Side-chain requirements of a minibinder against a GOS9-like protein

The target is the GOS9-like protein of Rutidosis leptorrhynchoides.

Target sequence: MASAGNIVKVGPWGDINGGVNPWSFVPASGSKITGIIVTSTDKCIYALTFIYKTADRISHVSQKFGAQSGGGTDKKVTFAEGEYITGISGTVGVYNGYKVITSLTFHGSKKDYGPYGSKSGGTAFSLPVRLGDFVGFYGNYGAYLDNLGVYLSPPSFLNTSFLSKARS

Starting minibinder sequence: MTLEERAALLIAQKERLLAKAEIKLKPYNGSSGGSLYKEVTFPSWSLQTEYFEKYGELVEVAKKIAQ

This is the structural model for those sequences.
Amino acid sequence: MASAGNIVKVGPWGDINGGVNPWSFVPASGSKITGIIVTSTDKCIYALTFIYKTADRISHVSQKFGAQSGGGTDKKVTFAEGEYITGISGTVGVYNGYKVITSLTFHGSKKDYGPYGSKSGGTAFSLPVRLGDFVGFYGNYGAYLDNLGVYLSPPSFLNTSFLSKARS
Amino acid sequence: MTLEERAALLIAQKERLLAKAEIKLKPYNGSSGGSLYKEVTFPSWSLQTEYFEKYGELVEVAKKIAQ
Repeated sequence: MASAGNIVKVGPWGDINGGVNPWSFVPASGSKITGIIVTSTDKCIYALTFIYKTADRISHVSQKFGAQSGGGTDKKVTFAEGEYITGISGTVGVYNGYKVITSLTFHGSKKDYGPYGSKSGGTAFSLPVRLGDFVGFYGNYGAYLDNLGVYLSPPSFLNTSFLSKARS
Repeated sequence: MTLEERAALLIAQKERLLAKAEIKLKPYNGSSGGSLYKEVTFPSWSLQTEYFEKYGELVEVAKKIAQ
């Protein structure tokens, strides 16, 4: 039976008119993203693939979201036990005539991962909110990753105990 | 103002902002059971920013109440 919760679509960053291949990734309720495979060169980001554990504690690897050309090399982000994503930052720039995501850094509760992609240049972006659960990602791609956004949900204690208490 | 009163005010402000958002029912990736989530999209960066600012403030108040 369907269960609905509010998940806020945030972003996107990059070329909002770019790419003809939209994608989204919000794994089943109760899942946790445990890793990210970043496919990139020293020029830009090509694709993201997510590693996640479902509520039954089984690990899964998502489809590859982004360029399917085989270009770039894979860099694996592995979050530590108990670690969670607290933010994202990166840069947007022009590569081969396209406005694309040129770098990404994933901010974890224990450390940062990245930057992946270009080491300099481009226009910076960051998500300033450090609260809430990162529950998914979305974007558009063409030859490269053109834009990227995130999905956030309220923290579990806020949804179950605090909101009930604050309304009483 | 108590923390509880401040939380209630922030909840009301957040809900007024949320009322300006588009909400779509979307399936989870990999779900075969037809489970849906509410995808909330704000029509502008300024509304999105304001929502996150109010939400961030609310979460900080919630932490203080839980102490």

All structures and binding effects described here are computed predictions, and none is an experimental measurement.

The first mutant of the binder is K38Q+Y51R+F52W. Binder Lys38 touches target Ala4 and Asn6 and pairs through its backbone with Gly5 and Ile7. On the binder's second helix, Tyr51 rests on target Val8, and Phe52 lies among target Val8, Val10, Val129 and Leu152. Predicted binding is far weaker than for the starting design, which remains the current lead. No reliable bound arrangement emerges. A new charge and a larger ring may suit this hydrophobic patch poorly, but the three effects cannot be separated.

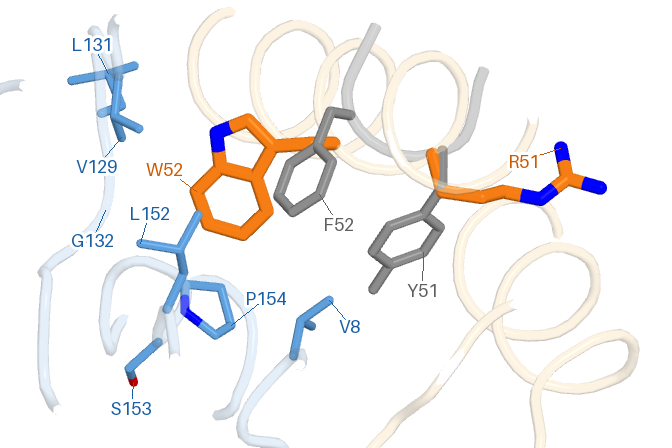
Binder substitutions F52W and Y51R are shown near target Val8, Val129 and Leu152, with old side chains in gray, new ones in orange and target residues in blue. Here and below, any dashes link polar atoms that lie close in one sampled model; a bond that most other predictions lack is treated as absent in the text.

Y37Q replaces a tyrosine on the binder's second strand that lies against target Ile7 and Val26. The predicted effect is negative. Glutamine reaches the same residues, while elsewhere binder Lys26 gains a hydrogen bond to target Ser24, and target Val10 exchanges binder Phe52 for Trp45. An aromatic ring probably covers the two aliphatic side chains better than a polar amide does.

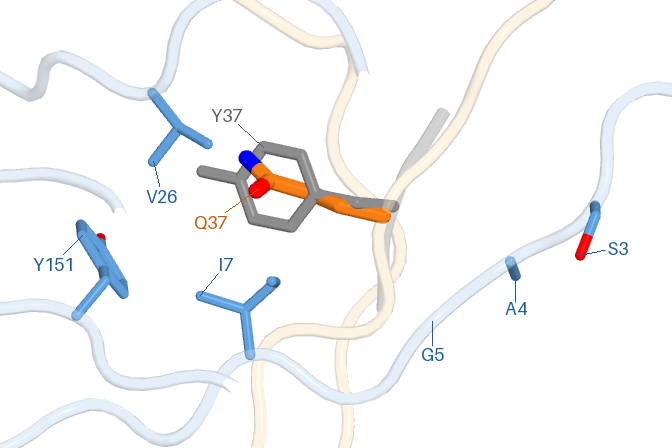
Binder substitution Y37Q is shown with target Ile7, Val26 and Tyr151.

In A7S+L18P+V40A, two substitutions fall on the binder's first helix, where Ala7 contacts target Phe162 and Leu18 grazes target Asn6. Binder Val40, on the second strand, touches target Asn6, Ile7 and Val8 and forms backbone hydrogen bonds with Ile7 and Lys9. Predicted binding is much weaker, and the mutant cannot be placed on the target with confidence. Proline may disrupt the helix and alanine may leave the strand underpacked, although neither is tested alone.

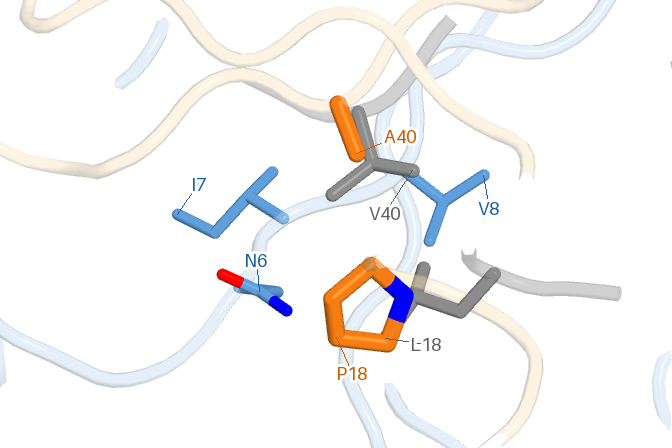
Binder substitutions V40A and L18P are shown with target Asn6, Ile7 and Val8.

V40K changes only that binder valine, beside target Asn6, Ile7 and Val8. Predicted binding is essentially unchanged, and the current lead is kept. Lysine gives up the valine's packing but preserves the backbone bonds to target Ile7 and Lys9, and binder Val59 gains contact with target Phe157. This suggests that the backbone supplies much of what position 40 contributes.

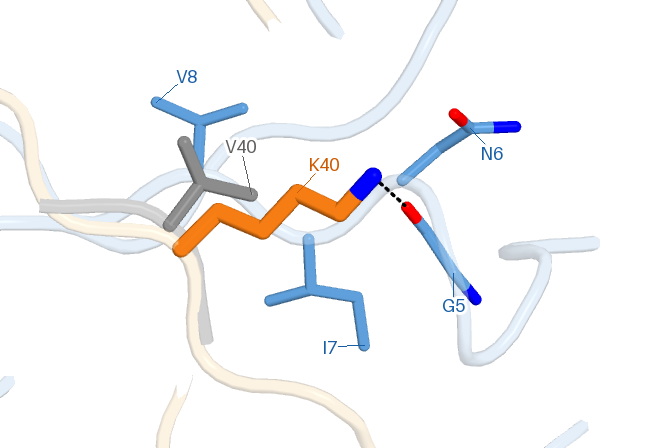
Binder substitution V40K is shown beside target Gly5 through Val8.

E60I alters a glutamate on the binder's second helix that has no persistent contact with the target. The predicted effect is strongly negative, and no dependable complex is obtained. Direct contacts do not explain this. Exchanging a charged residue for a hydrophobic, beta-branched one might destabilize the helix itself.

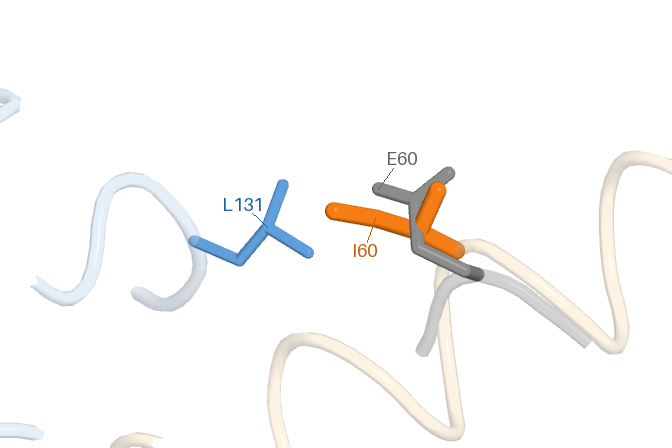
Binder substitution E60I is overlaid on the earlier design's pose, with target Leu131 drawn.

Y28L+L36M+K38L spans a binder loop and the second strand. Binder Tyr28 covers target Val26 through Ser29, Leu36 brushes target Ala2 through Ala4, and Lys38 pairs with target Gly5 and Ile7. Predicted binding is weaker. The binder shifts, so that its Leu38 pairs with target Ile7 and Lys9 and contacts Val8, Phe162 and Leu163. Binder Leu28 meets target Val26 and Tyr151, Met36 stays peripheral, and binder Asn29 loses its contacts with target Ser24 and Phe25. The altered strand register and loosened loop plausibly account for the loss, which cannot be assigned to one substitution.

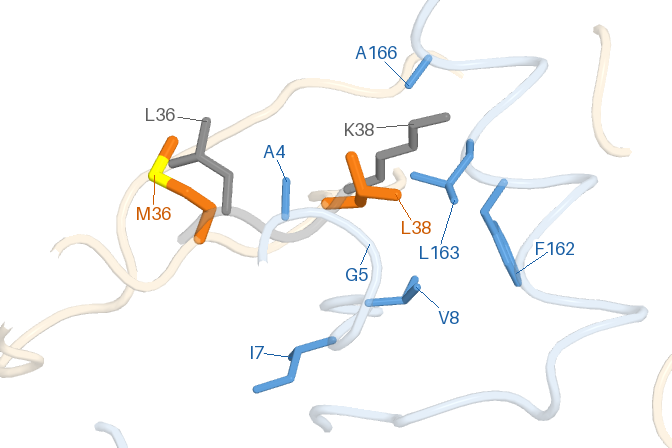
Binder substitutions K38L and L36M are shown near target Ile7, Val8, Phe162 and Leu163, with the old binder overlaid on the new pose.

K63V replaces a lysine on the binder's second helix that only skims target Phe157. Predicted binding becomes far weaker, and the binder's placement is uncertain. So marginal a contact hardly explains the result. As at position 60, a beta-branched hydrophobic residue may be a poor substitute for a charged one in this helix.

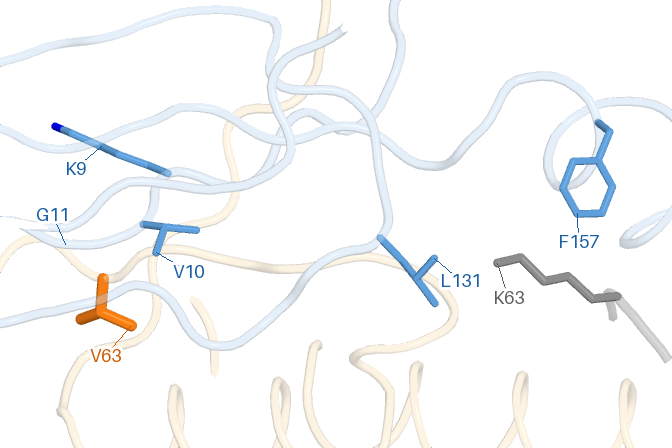
Binder substitution K63V is overlaid on the earlier design's pose, with target Val10, Leu131 and Phe157 among the residues drawn.

The next mutant is K26T+Q48G+F52Y. Binder Lys26, on the first strand, lightly touches target Tyr151. On the second helix, Gln48 contacts target Val10 and bonds to the backbone of Gly11, while binder Phe52 occupies the hydrophobic patch. Together the substitutions have a negative predicted effect. Thr26 has no lasting contact, Gly48 scarcely reaches target Val10, and binder Glu39 loses its packing against target Lys9. Tyr52 keeps target Val129 and Leu152 and bonds to the backbone of Leu131, but leaves Val8 and Val10. The new bond apparently does not offset the combined loss of packing, and glycine may also loosen the helix.

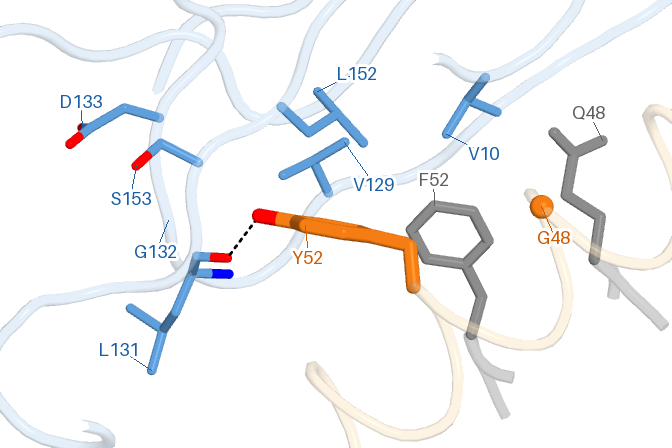
Binder substitutions F52Y and Q48G are shown with target Val10, Val129, Leu131 and Leu152.

K38R exchanges the strand lysine that touches target Ala4 and Asn6 and pairs with Gly5 and Ile7. Predicted binding is stronger, and this mutant becomes the current lead. Arginine retains those interactions and adds a hydrogen bond to target Asn6, while binder Trp45 gains contact with target Val10. The guanidinium group probably helps by reaching a polar partner without disturbing the strand pairing.

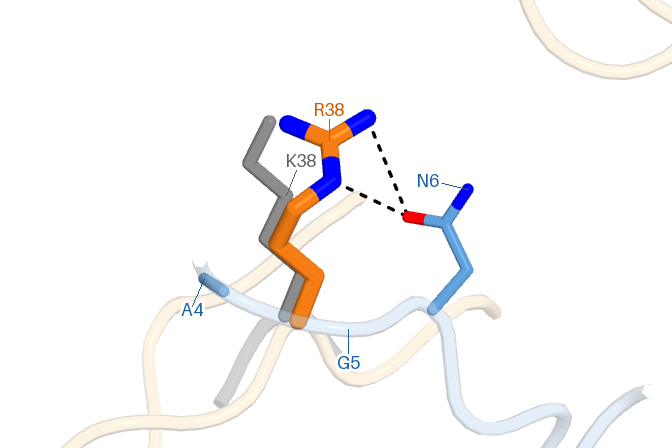
Binder substitution K38R is shown with target Ala4, Gly5 and Asn6.

On this background, F42V changes a binder loop residue whose ring rests on target Val8. The predicted effect is large and negative. Valine makes no sustained contact, although hydrogen bonds appear from binder Lys26 to target Ser24 and from binder Gln48 to the backbone of target Gly11. The position seems to need reach as well as hydrophobicity.

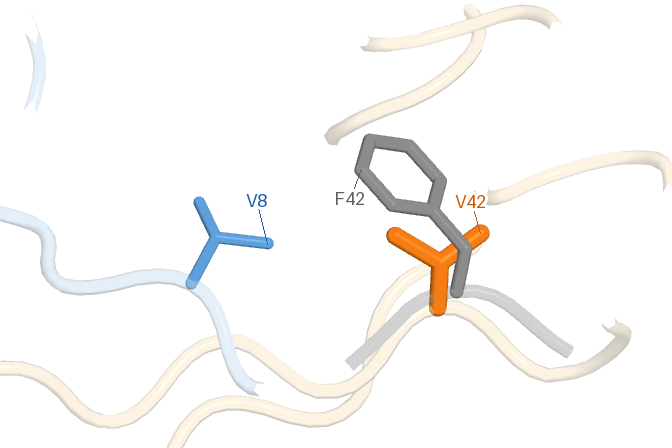
Binder substitution F42V is shown with target Val8.

E15W+Y37M+E39Q involves binder Glu15, on the first helix and without a regular target partner, and Tyr37, against target Ile7 and Val26. Binder Glu39 lies against target Lys9 and Tyr151, forming a salt bridge with the former and a hydrogen bond with the latter. Predicted binding is far weaker than for the current lead. Trp15 finds no partner, Met37 keeps the tyrosine's neighbors, and Gln39 preserves everything but the salt bridge. Contacts from binder Ile11 to target Leu163 and binder Ala62 to target Phe157 also disappear. Losing the charge and the aromatic ring may both matter, in unknown proportions.

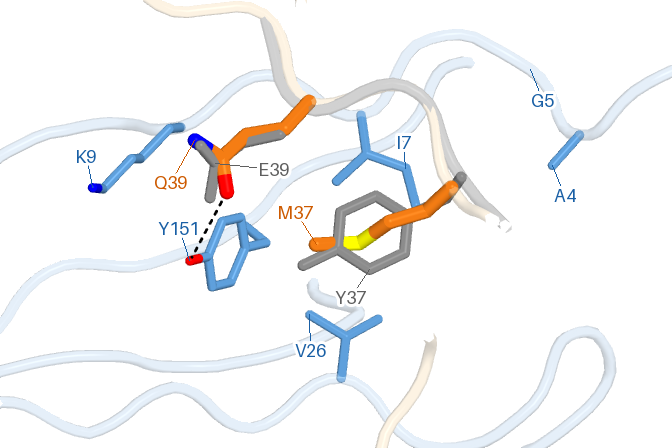
Binder substitutions E39Q and Y37M are shown with target Ile7, Lys9, Val26 and Tyr151.

S35E+A62L+K63R alters binder Ser35, a loop residue with no stable target contact, and two positions on the second helix. There Ala62 touches target Phe157 and Phe162, and binder Lys63 just reaches the former. The predicted effect is positive, so all three substitutions join K38R in the current lead. Glu35 grazes target Ser29, Leu62 and Arg63 both lie against target Phe157, and Arg63 hydrogen-bonds to target Thr160. Binder Phe52 and Val59 gain target Pro154 and Thr160, respectively, while contacts with target Leu158 and Leu163 are lost. Longer, helix-compatible side chains may enclose Phe157 better, but no substitution can be credited individually.

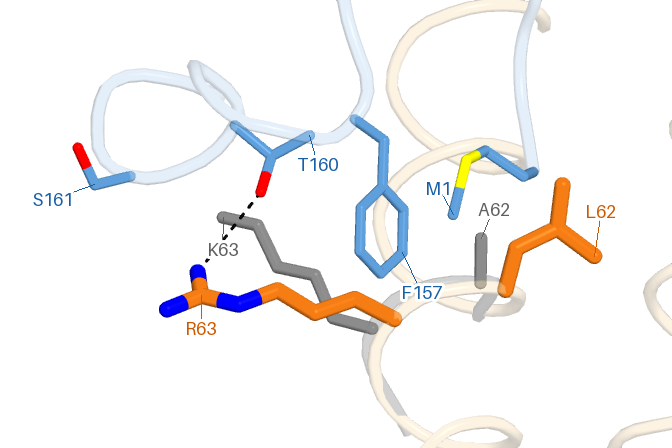
Binder substitutions A62L and K63R are shown near target Phe157, Thr160 and Ser161, with the old binder overlaid on the new pose.

A66E sits near the end of the binder's second helix, where alanine makes glancing contact with target Phe157. The predicted effect is neutral, and the substitution is not retained. Glutamate only brushes target Phe162, and binder Val59 loses contact with target Thr160. This position is probably too peripheral for the charge to matter much.

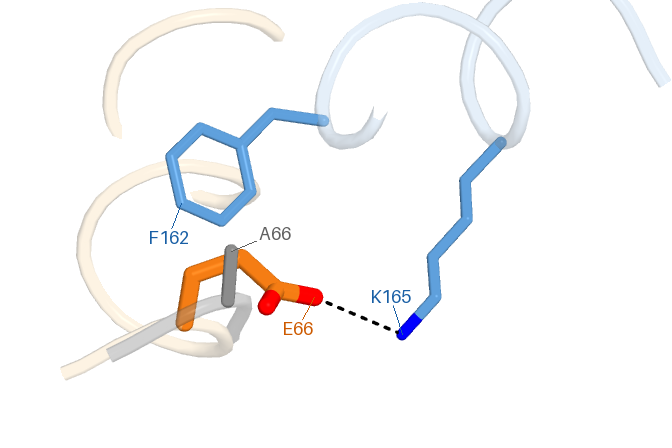
Binder substitution A66E is shown near target Phe162 and Lys165, with the old binder overlaid on the new pose.

E39W replaces the strand glutamate that contacts target Lys9 and hydrogen-bonds to Tyr151. For this mutant, predicted binding is weaker. Tryptophan lies against target Ile7 and Tyr151 without that bond, and the binder moves. Its Tyr28 leaves target Pro27 and Ala28 for Ile7 and Val135, and its Asn29 loses the bond to the backbone of target Ser24. The bulky ring likely removes a useful polar interaction and displaces the nearby loop.

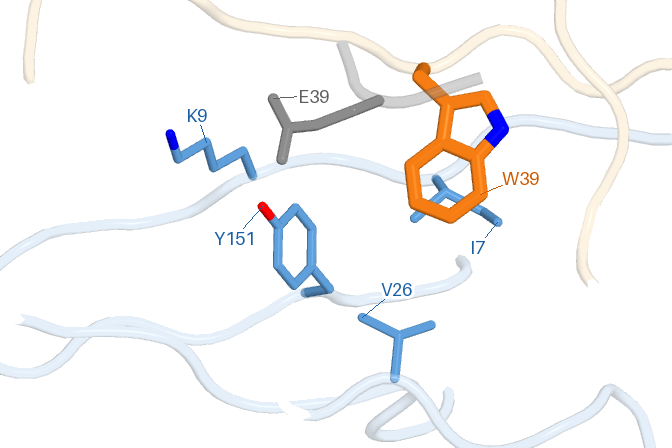
Binder substitution E39W is shown with target Ile7, Lys9, Val26 and Tyr151.

Y55S changes a tyrosine on the binder's second helix that lies against target Pro154 and Pro155. Predicted binding is much stronger, and the substitution is carried into the current lead. Serine keeps only the Pro155 contact, while binder Phe52 gains target Ser153. Removing the ring may let the helix settle more comfortably against this segment, although the modest contact changes do not fully explain so large an effect.

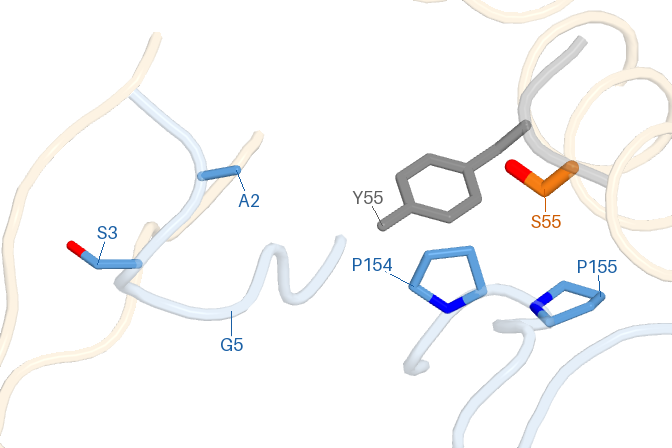
Binder substitution Y55S is shown with target Pro154 and Pro155.

V40M returns to the strand valine, which now contacts target Asn6 and Val8 and pairs with Ile7 and Lys9. The predicted effect is negative. Methionine preserves these interactions, but binder Arg38 loses target Ala4, binder Tyr51 loses a hydrogen bond to target Asn6, and binder Phe52 loses target Ser153. Length alone is an unlikely cause, since lysine is tolerated in the starting design. Methionine, which unlike lysine stays packed in the interface, may crowd its neighbors.

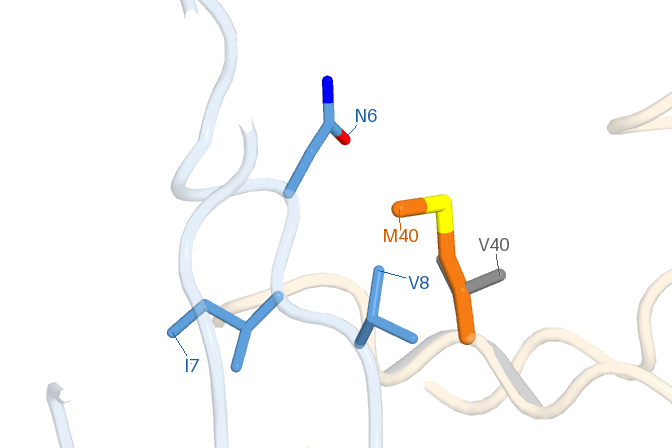
Binder substitution V40M is shown with target Asn6, Ile7 and Val8.

The best design of the series is S35E+K38R+Y55S+A62L+K63R. Its interface is modelled with confidence, and its predicted binding is far stronger than that of the starting design.

Final sequence: MTLEERAALLIAQKERLLAKAEIKLKPYNGSSGGELYREVTFPSWSLQTEYFEKSGELVEVLRKIAQ

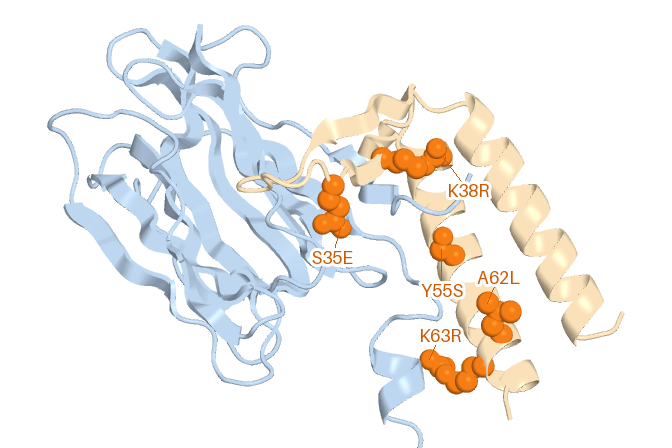
The whole final complex is shown with the target in pale blue, the binder in pale orange and the side chains that differ from the start as orange spheres.

The predictions favor a binder whose strand pairs, through positions 38 and 40, with the backbone of target Gly5, Ile7 and Lys9. Along that strand they prefer an aromatic residue at 37 over target Ile7 and Val26, arginine at 38 for target Asn6, and glutamate at 39 beside target Lys9 and Tyr151. Valine suits position 40, where lysine is also tolerated. In the flanking loops, binder Tyr28 and Asn29 hold target Ser24 through Ser29, and position 42 appears to need a large hydrophobic side chain to reach target Val8.

On the second helix, the favored design places binder Trp45, Gln48, Tyr51 and Phe52 over the largely hydrophobic surface around target Val8, Val10 and Leu152, with a small residue at 55 beside target Pro155. Leucine at 62 and arginine at 63, against target Phe157, are supported only as a group with binder Glu35. The predictions argue against beta-branched hydrophobic residues at 60 or 63, glutamine at 37, tryptophan at 39, methionine at 40, a short side chain at 42, and combinations that shift the strand register or pull the Tyr28 loop from its site.